Client: The target is an IDEAL domain-containing protein from Sporosarcina: MEEEVNLNLGWLSGEKVEVHELIMSTEGPVMVIIIHDISPVANLHVVRLFTLMGEEENNEYFIDMEVDSFSFTNEDTAVEFADRLLTMSALEMLNMMALNKKKHEVGLLH

The starting nanobody, numbered sequentially: QVQLVESGGGLVQPGGSLRLSCAASGFTSPLKTLAWFRQAPGKEREGVSWLRIRTGTTTYVDSVKDRFTISRHNANNTVYLQMNMLKPEDTAIYYCAAREFIYSEGTVKIILYWGQGTQVTVSS

Co-folded model of the target and the binder:
Amino acid sequence: MEEEVNLNLGWLSGEKVEVHELIMSTEGPVMVIIIHDISPVANLHVVRLFTLMGEEENNEYFIDMEVDSFSFTNEDTAVEFADRLLTMSALEMLNMMALNKKKHEVGLLH
Amino acid sequence: QVQLVESGGGLVQPGGSLRLSCAASGFTSPLKTLAWFRQAPGKEREGVSWLRIRTGTTTYVDSVKDRFTISRHNANNTVYLQMNMLKPEDTAIYYCAAREFIYSEGTVKIILYWGQGTQVTVSS
Repeated sequence: MEEEVNLNLGWLSGEKVEVHELIMSTEGPVMVIIIHDISPVANLHVVRLFTLMGEEENNEYFIDMEVDSFSFTNEDTAVEFADRLLTMSALEMLNMMALNKKKHEVGLLH
Repeated sequence: QVQLVESGGGLVQPGGSLRLSCAASGFTSPLKTLAWFRQAPGKEREGVSWLRIRTGTTTYVDSVKDRFTISRHNANNTVYLQMNMLKPEDTAIYYCAAREFIYSEGTVKIILYWGQGTQVTVSS
């Protein structure tokens, strides 16, 4: 048995990206987690969280809005963080986003 | 052809154990996650456990945590679900699942594959 979703990457299609996971509601995919390698020289891996817009008739979805992003210098750490996003409660997510805002303000990486 | 073949289901008394197996083959890209889902009569399919192949990280829903263990044989794409301390509410069809990501010209096709399932019945 199989189920299929088609995701148009939009502007990300020219970037070095890997789709990590879809976040599903009971009515279909609502968000996507992407790992974006934005600098091969700096070994910088960015976990990006986007909302999706979709046409359920065709199972066709498009990148909508970036909710947040998290930068890592280690690929395995980025992957582990992306997996944790899938299991977080709303409160855990809000706390992490607040901490992430502080790190961006002082230039810290995760 | 992509194939997921579950085995190891059966009838067991409450408090008993079963070990499910899933053999995965025919994928054109490296697998990232292998998972177990279940569907009880009259309910929606729900996730049970996930294994991230790259890191070996395992995840479980709360209702099975500390009772079920997902594991993988490193030499092939065989995943196991060891189920201990089984309860009547664990009665369901258990499905092995995997995702494949196929990139093409600005799009990615995300395919979720499911096996045929194996019945687990917990009853006195």

Consultant: Every structure and binding outcome here is a prediction from a modeled interface, not a measurement.

Client: Do R52K and R54K, both in CDR2, weaken or strengthen binding?

Consultant: They are predicted to weaken it. R52 hydrogen-bonds to target H20, touches V79 and pairs with D83, while R54 pairs with target E75 and D76. Lysine keeps the charge but lacks arginine's broad hydrogen-bonding tip, which may matter, though the variant has no reliable placement to examine. The start remains the working design.

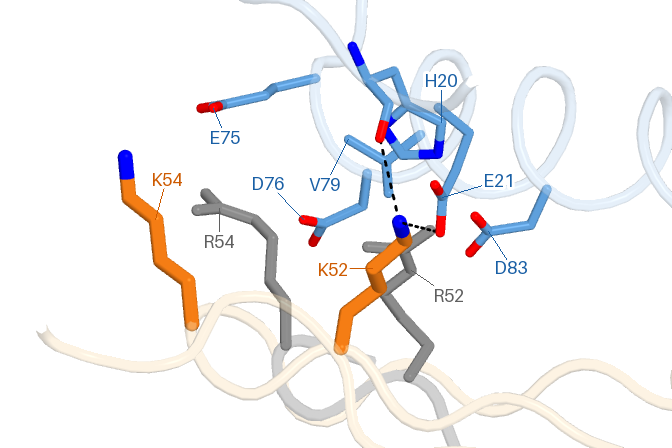
R52K and R54K near target H20, E75, D76 and D83, with old side chains gray, new ones orange and target residues blue. Dashes in these pictures mark polar contacts in a single prediction; the text goes by what most predictions agree on, which may be fewer bonds.

Client: Suppose someone swaps in I110A, in CDR3. Is that an upgrade?

Consultant: Yes, a predicted upgrade, so it enters the working design. Alanine keeps the backbone hydrogen bond to target V5 but gives up isoleucine's contacts with target L7 and L22. Binder V108 now reaches target V19, suggesting that less bulk lets the loop settle differently.

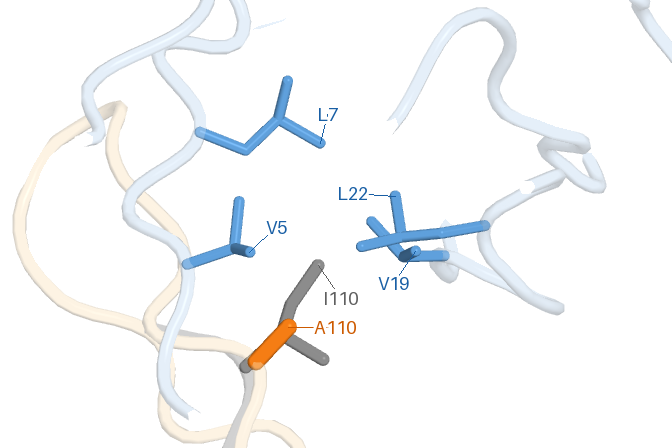
I110A beside target V5, L7, V19 and L22.

Client: Does V108D in CDR3 bring stronger binding than the working design's?

Consultant: No, modeled binding weakens. Aspartate keeps the backbone bond to target L7 and adds one to the backbone of L9, but loses valine's contact with target V19. A charge among these nonpolar residues is probably costly.

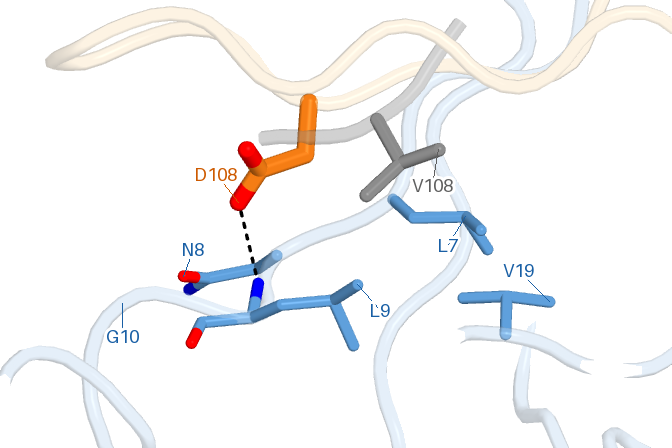
V108D among target L7, L9 and V19.

Client: Does R99L in CDR3 weaken or strengthen binding?

Consultant: It weakens predicted binding. R99 forms a salt bridge with target E21, whereas leucine only grazes E21 and L22. Binder R52 picks up a bridge to that glutamate, but apparently this does not compensate in the present design.

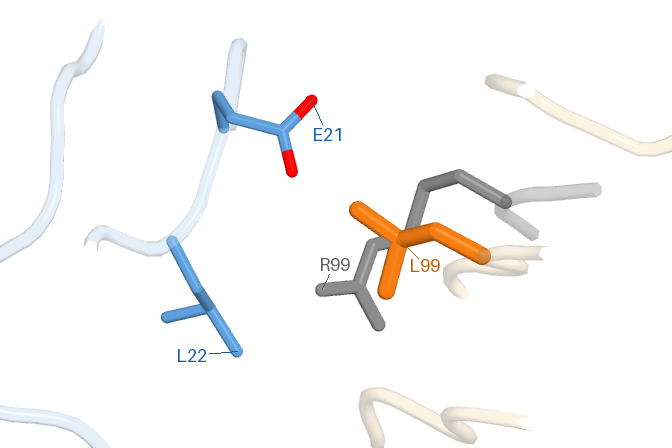
R99L next to target E21 and L22.

Client: Would L112F, also in CDR3, be an upgrade?

Consultant: No, a predicted downgrade. The backbone bond to target E3 survives, and the ring adds contacts with target E3, V5 and L22. Those gains leave the decline unexplained.

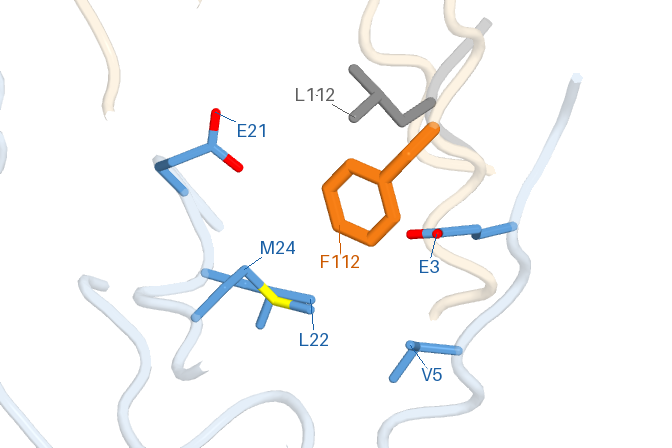
L112F near target E3, V5 and L22.

Client: Do R52H and A110K give stronger binding?

Consultant: No, computed binding weakens sharply, and the complex cannot be modeled with confidence. Histidine may be unable to replace R52's salt bridge to target D83, and lysine brings length and charge where A110 bonds to nonpolar target V5. Either could be responsible.

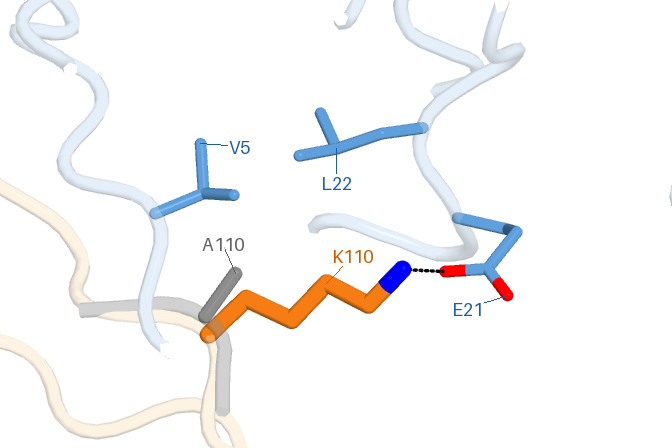
A110K with target V5, E21 and L22.

Client: Do R99Y and F101L in CDR3 weaken or strengthen binding?

Consultant: They weaken it greatly in the prediction. Tyrosine rests against target E21 without arginine's salt bridge. Leucine still meets target V19 but misses H20, which phenylalanine covers. Losing charge pairing and ring contact together may explain the drop.

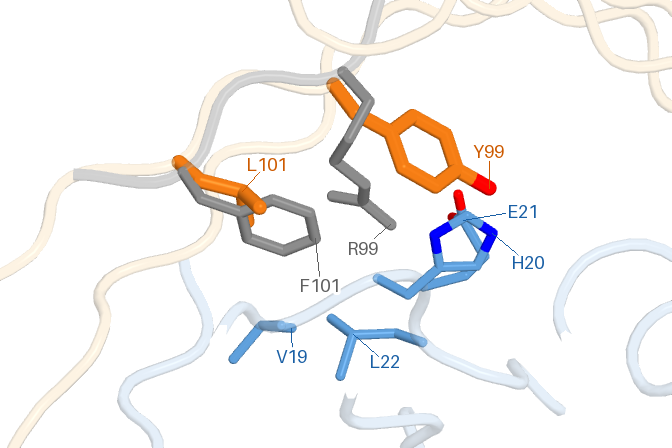
R99Y and F101L beside target V19, H20 and E21.

Client: Suppose we take F101Y and A110V. An upgrade?

Consultant: No, a large predicted downgrade. Tyrosine keeps target V19 and trades packing against H20 for a hydrogen bond to its backbone. Valine retains the bond to target V5 and reaches L22, while binder R45 loses its bridge to target E3. The extra bulk may displace the loop.

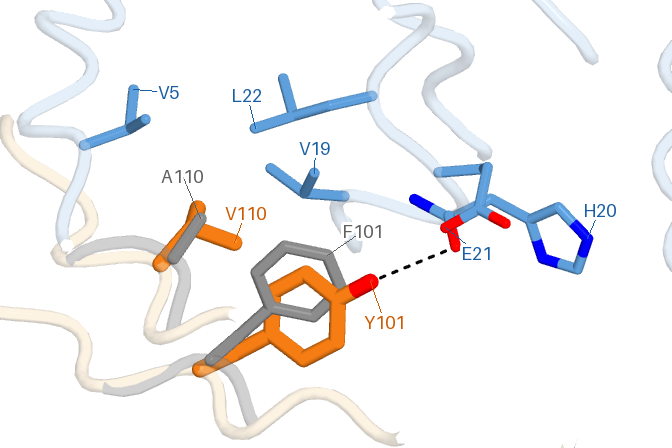
F101Y and A110V near target V5, V19, H20 and L22.

Client: Do Y103N and G106L in CDR3 make binding stronger?

Consultant: No, it is expected to weaken. Y103 hydrogen-bonds to the backbone of target V19, while the shorter asparagine finds no lasting partner. G106's backbone bond to target L9 also disappears, with leucine only skimming that region. Glycine's flexibility may help the loop turn here.

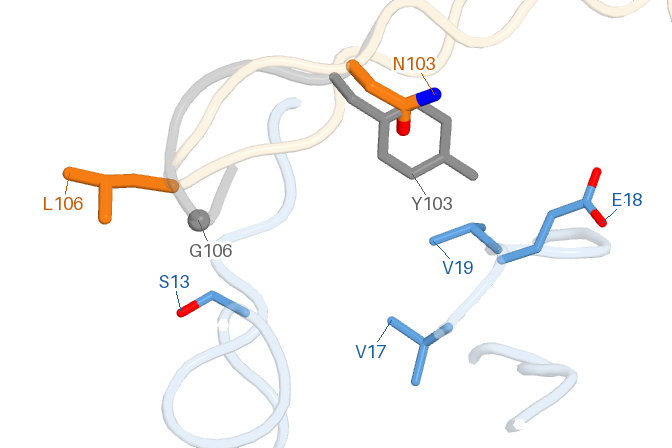
Y103N and G106L with target S13, V17, E18 and V19.

Client: Does pairing K32A in CDR1 with L112R weaken or strengthen binding?

Consultant: It strengthens predicted binding, and both join the working design. Alanine gives up K32's contacts with target E18 and H20, but binder R54 takes over the E18 salt bridge. R112 keeps the backbone bond to target E3 and adds a bridge to E21. That suits this acidic surface, although neither substitution can be credited alone.

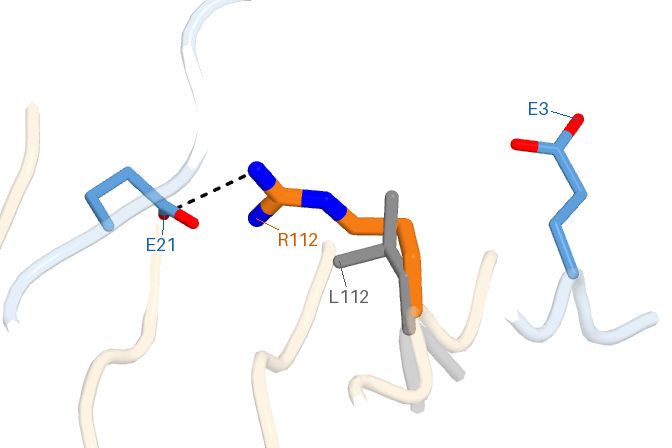
L112R with target E3 and E21.

Client: Would W50S and R52H in CDR2 be an upgrade?

Consultant: No, a modeled downgrade. W50 lies against L86 and T87 on a target helix, where little serine only brushes D83. H52 reaches target E18 and V79 but lacks arginine's bonds to H20 and D83. The pair probably loosens CDR2's hold.

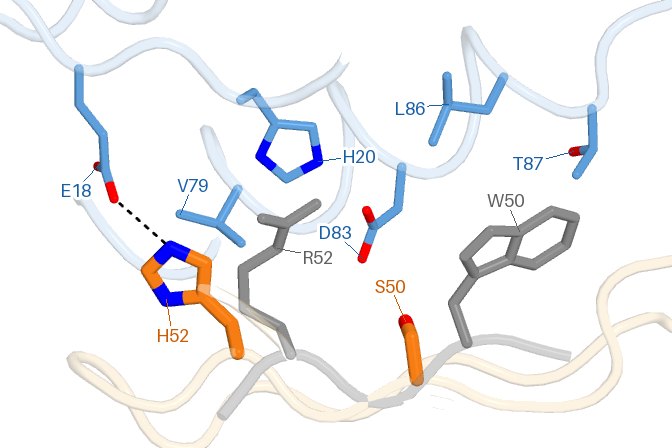
W50S and R52H near target H20, D83, L86 and T87.

Client: Do F101Y and A110T produce stronger binding?

Consultant: No, predicted binding is far weaker. Tyrosine keeps its contacts with target V19 and H20 and adds hydrogen bonds to H20's backbone and E21. Threonine keeps target V5 and L22 and adds a bond to V5's backbone. These contacts don't explain the loss, and since both F101Y variants also enlarge binder A110, the blame cannot be divided.

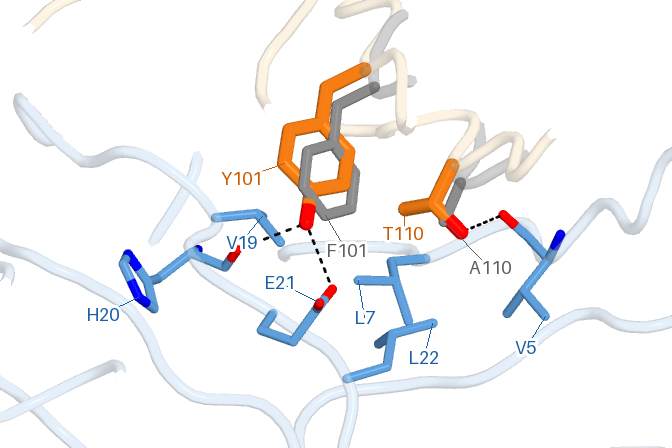
F101Y and A110T beside target V5, V19, H20 and E21.

Client: Do R54W and Y103F weaken or strengthen binding?

Consultant: They are computed to weaken it. R54 pairs with target E18 and E75, whereas tryptophan makes no stable contact. Phenylalanine lacks the hydroxyl that bonds Y103 to the backbone of target V19. Both polar losses could contribute.

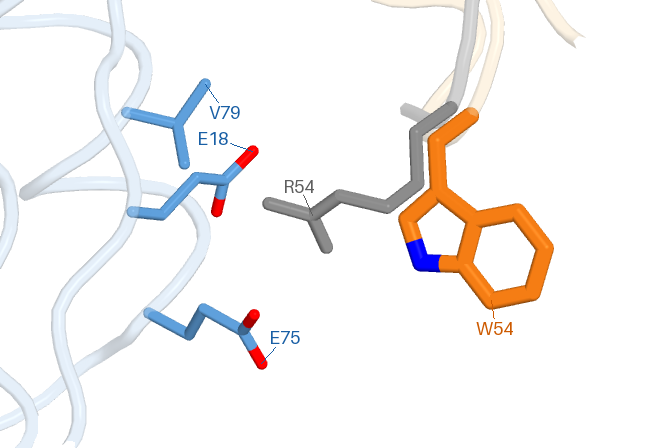
R54W near target E18, E75 and V79.

Client: Suppose T57S in CDR2 comes with R99L. Is that an upgrade?

Consultant: Yes, a predicted upgrade, and both are carried forward. Serine loses threonine's hydrogen bond to target D83. Leucine gives up the E21 salt bridge but nestles against target E21 and L22, while binder T33 gains a hydrogen bond to E21 and framework F37 meets target M24. R99L alone fares worse in the earlier background. Perhaps R112 now supplies the charge that E21 needs, though T57S or K32A could also account for the difference.

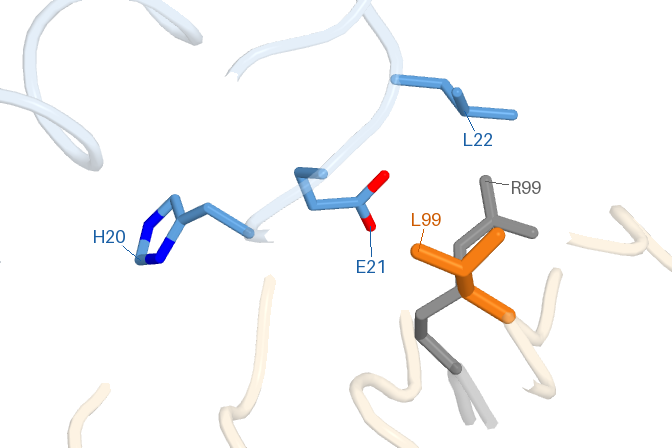
R99L beside target H20, E21 and L22.

Client: Do T59Y in CDR2 and A110F bring stronger binding?

Consultant: No, modeled binding falls steeply. Tyrosine touches target D83, as threonine does. Phenylalanine keeps the backbone bond and contacts target V5, L7, V19 and L22, but binder T33 and F37 lose target E21 and M24. The ring may fill this patch at the expense of the surrounding fit.

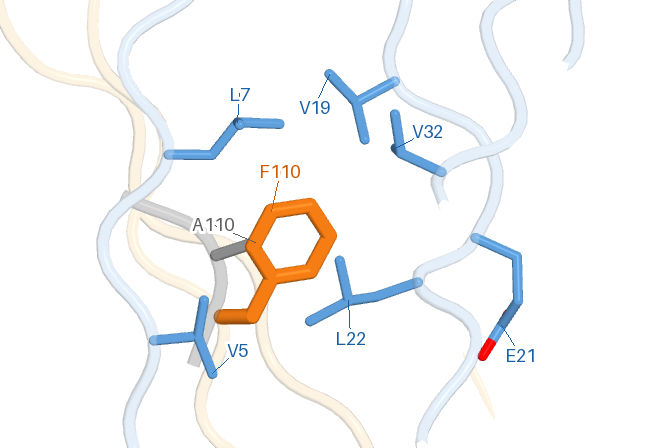
A110F among target V5, L7, V19 and L22.

Client: Do L99Y and R112N weaken or strengthen binding?

Consultant: They weaken it substantially in the model. Tyrosine loses leucine's contact with target L22 and scarcely reaches E21. Asparagine preserves the backbone bond to target E3 but loses arginine's E21 salt bridge and M24 contact. The grip around target E21 appears to suffer from both sides.

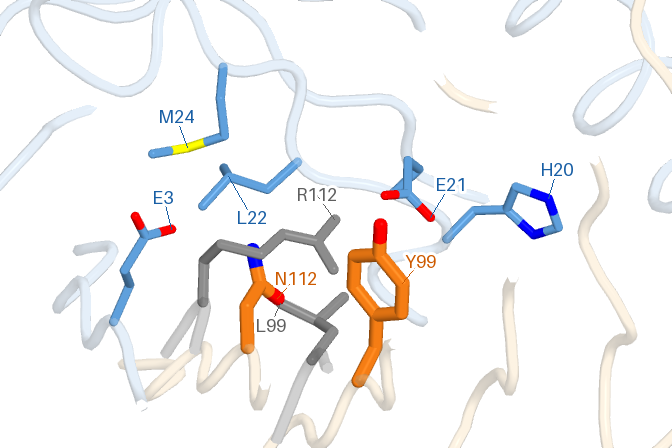
L99Y and R112N near target E3, E21, L22 and M24.

Client: Would F101L and R112E be an upgrade?

Consultant: No, a large predicted downgrade, with no dependable binding arrangement. F101 loses the ring that meets target V19, and R112's positive partner for target E21 becomes negative. Repulsion is plausible, but unconfirmed without a reliable structure.

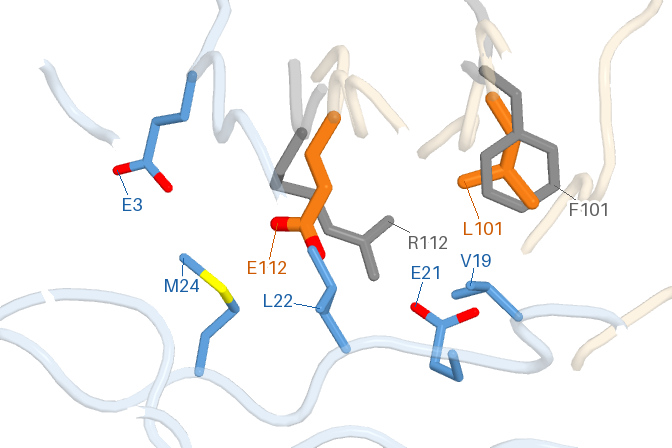
F101L and R112E with target E3, V19, E21 and M24.

Client: Which design is best overall?

Consultant: The one carrying K32A, T57S, R99L, I110A and L112R. It is predicted to bind far better than the start, with a confidently modeled interface.

Its sequence: QVQLVESGGGLVQPGGSLRLSCAASGFTSPLATLAWFRQAPGKEREGVSWLRIRTGSTTYVDSVKDRFTISRHNANNTVYLQMNMLKPEDTAIYYCAALEFIYSEGTVKAIRYWGQGTQVTVSS

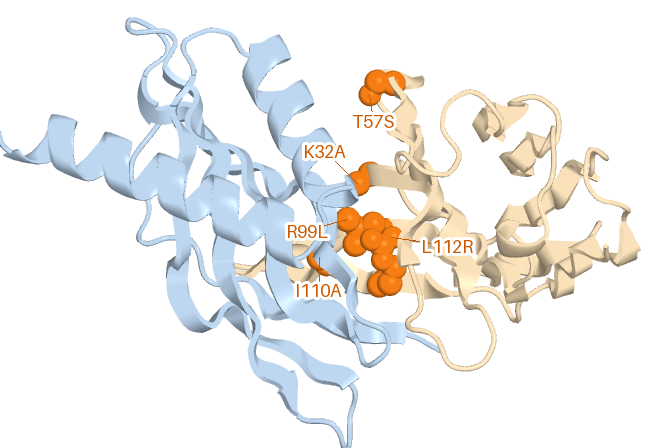
The final complex, with the target pale blue, the binder pale orange and side chains that differ from the start as orange spheres.

Client: What does this target want from a binder?

Consultant: The predictions favor an extended stretch in which binder V108, A110, R112 and W114 pair by backbone with target L7, V5, E3 and M1. They favor a nonpolar side chain at binder 108 and a small one at 110. Every enlargement of A110 fares far worse, though always alongside another substitution.

Target E21 appears to want a positive partner in CDR3, best supplied here by R112, with L99 against target E21 and L22. Binder K109 pairs with target E4, and framework F37 and R45 hold target M24 and T26. The predictions also favor keeping binder F101 against target V19, W50 against L86 and R52 bonded to H20, along with binder R54, Y103 and G106, though that evidence comes from paired substitutions.

They argue against acidic residues at binder 108 or 112, tyrosine at 99, and bulk added simply to touch more of the target.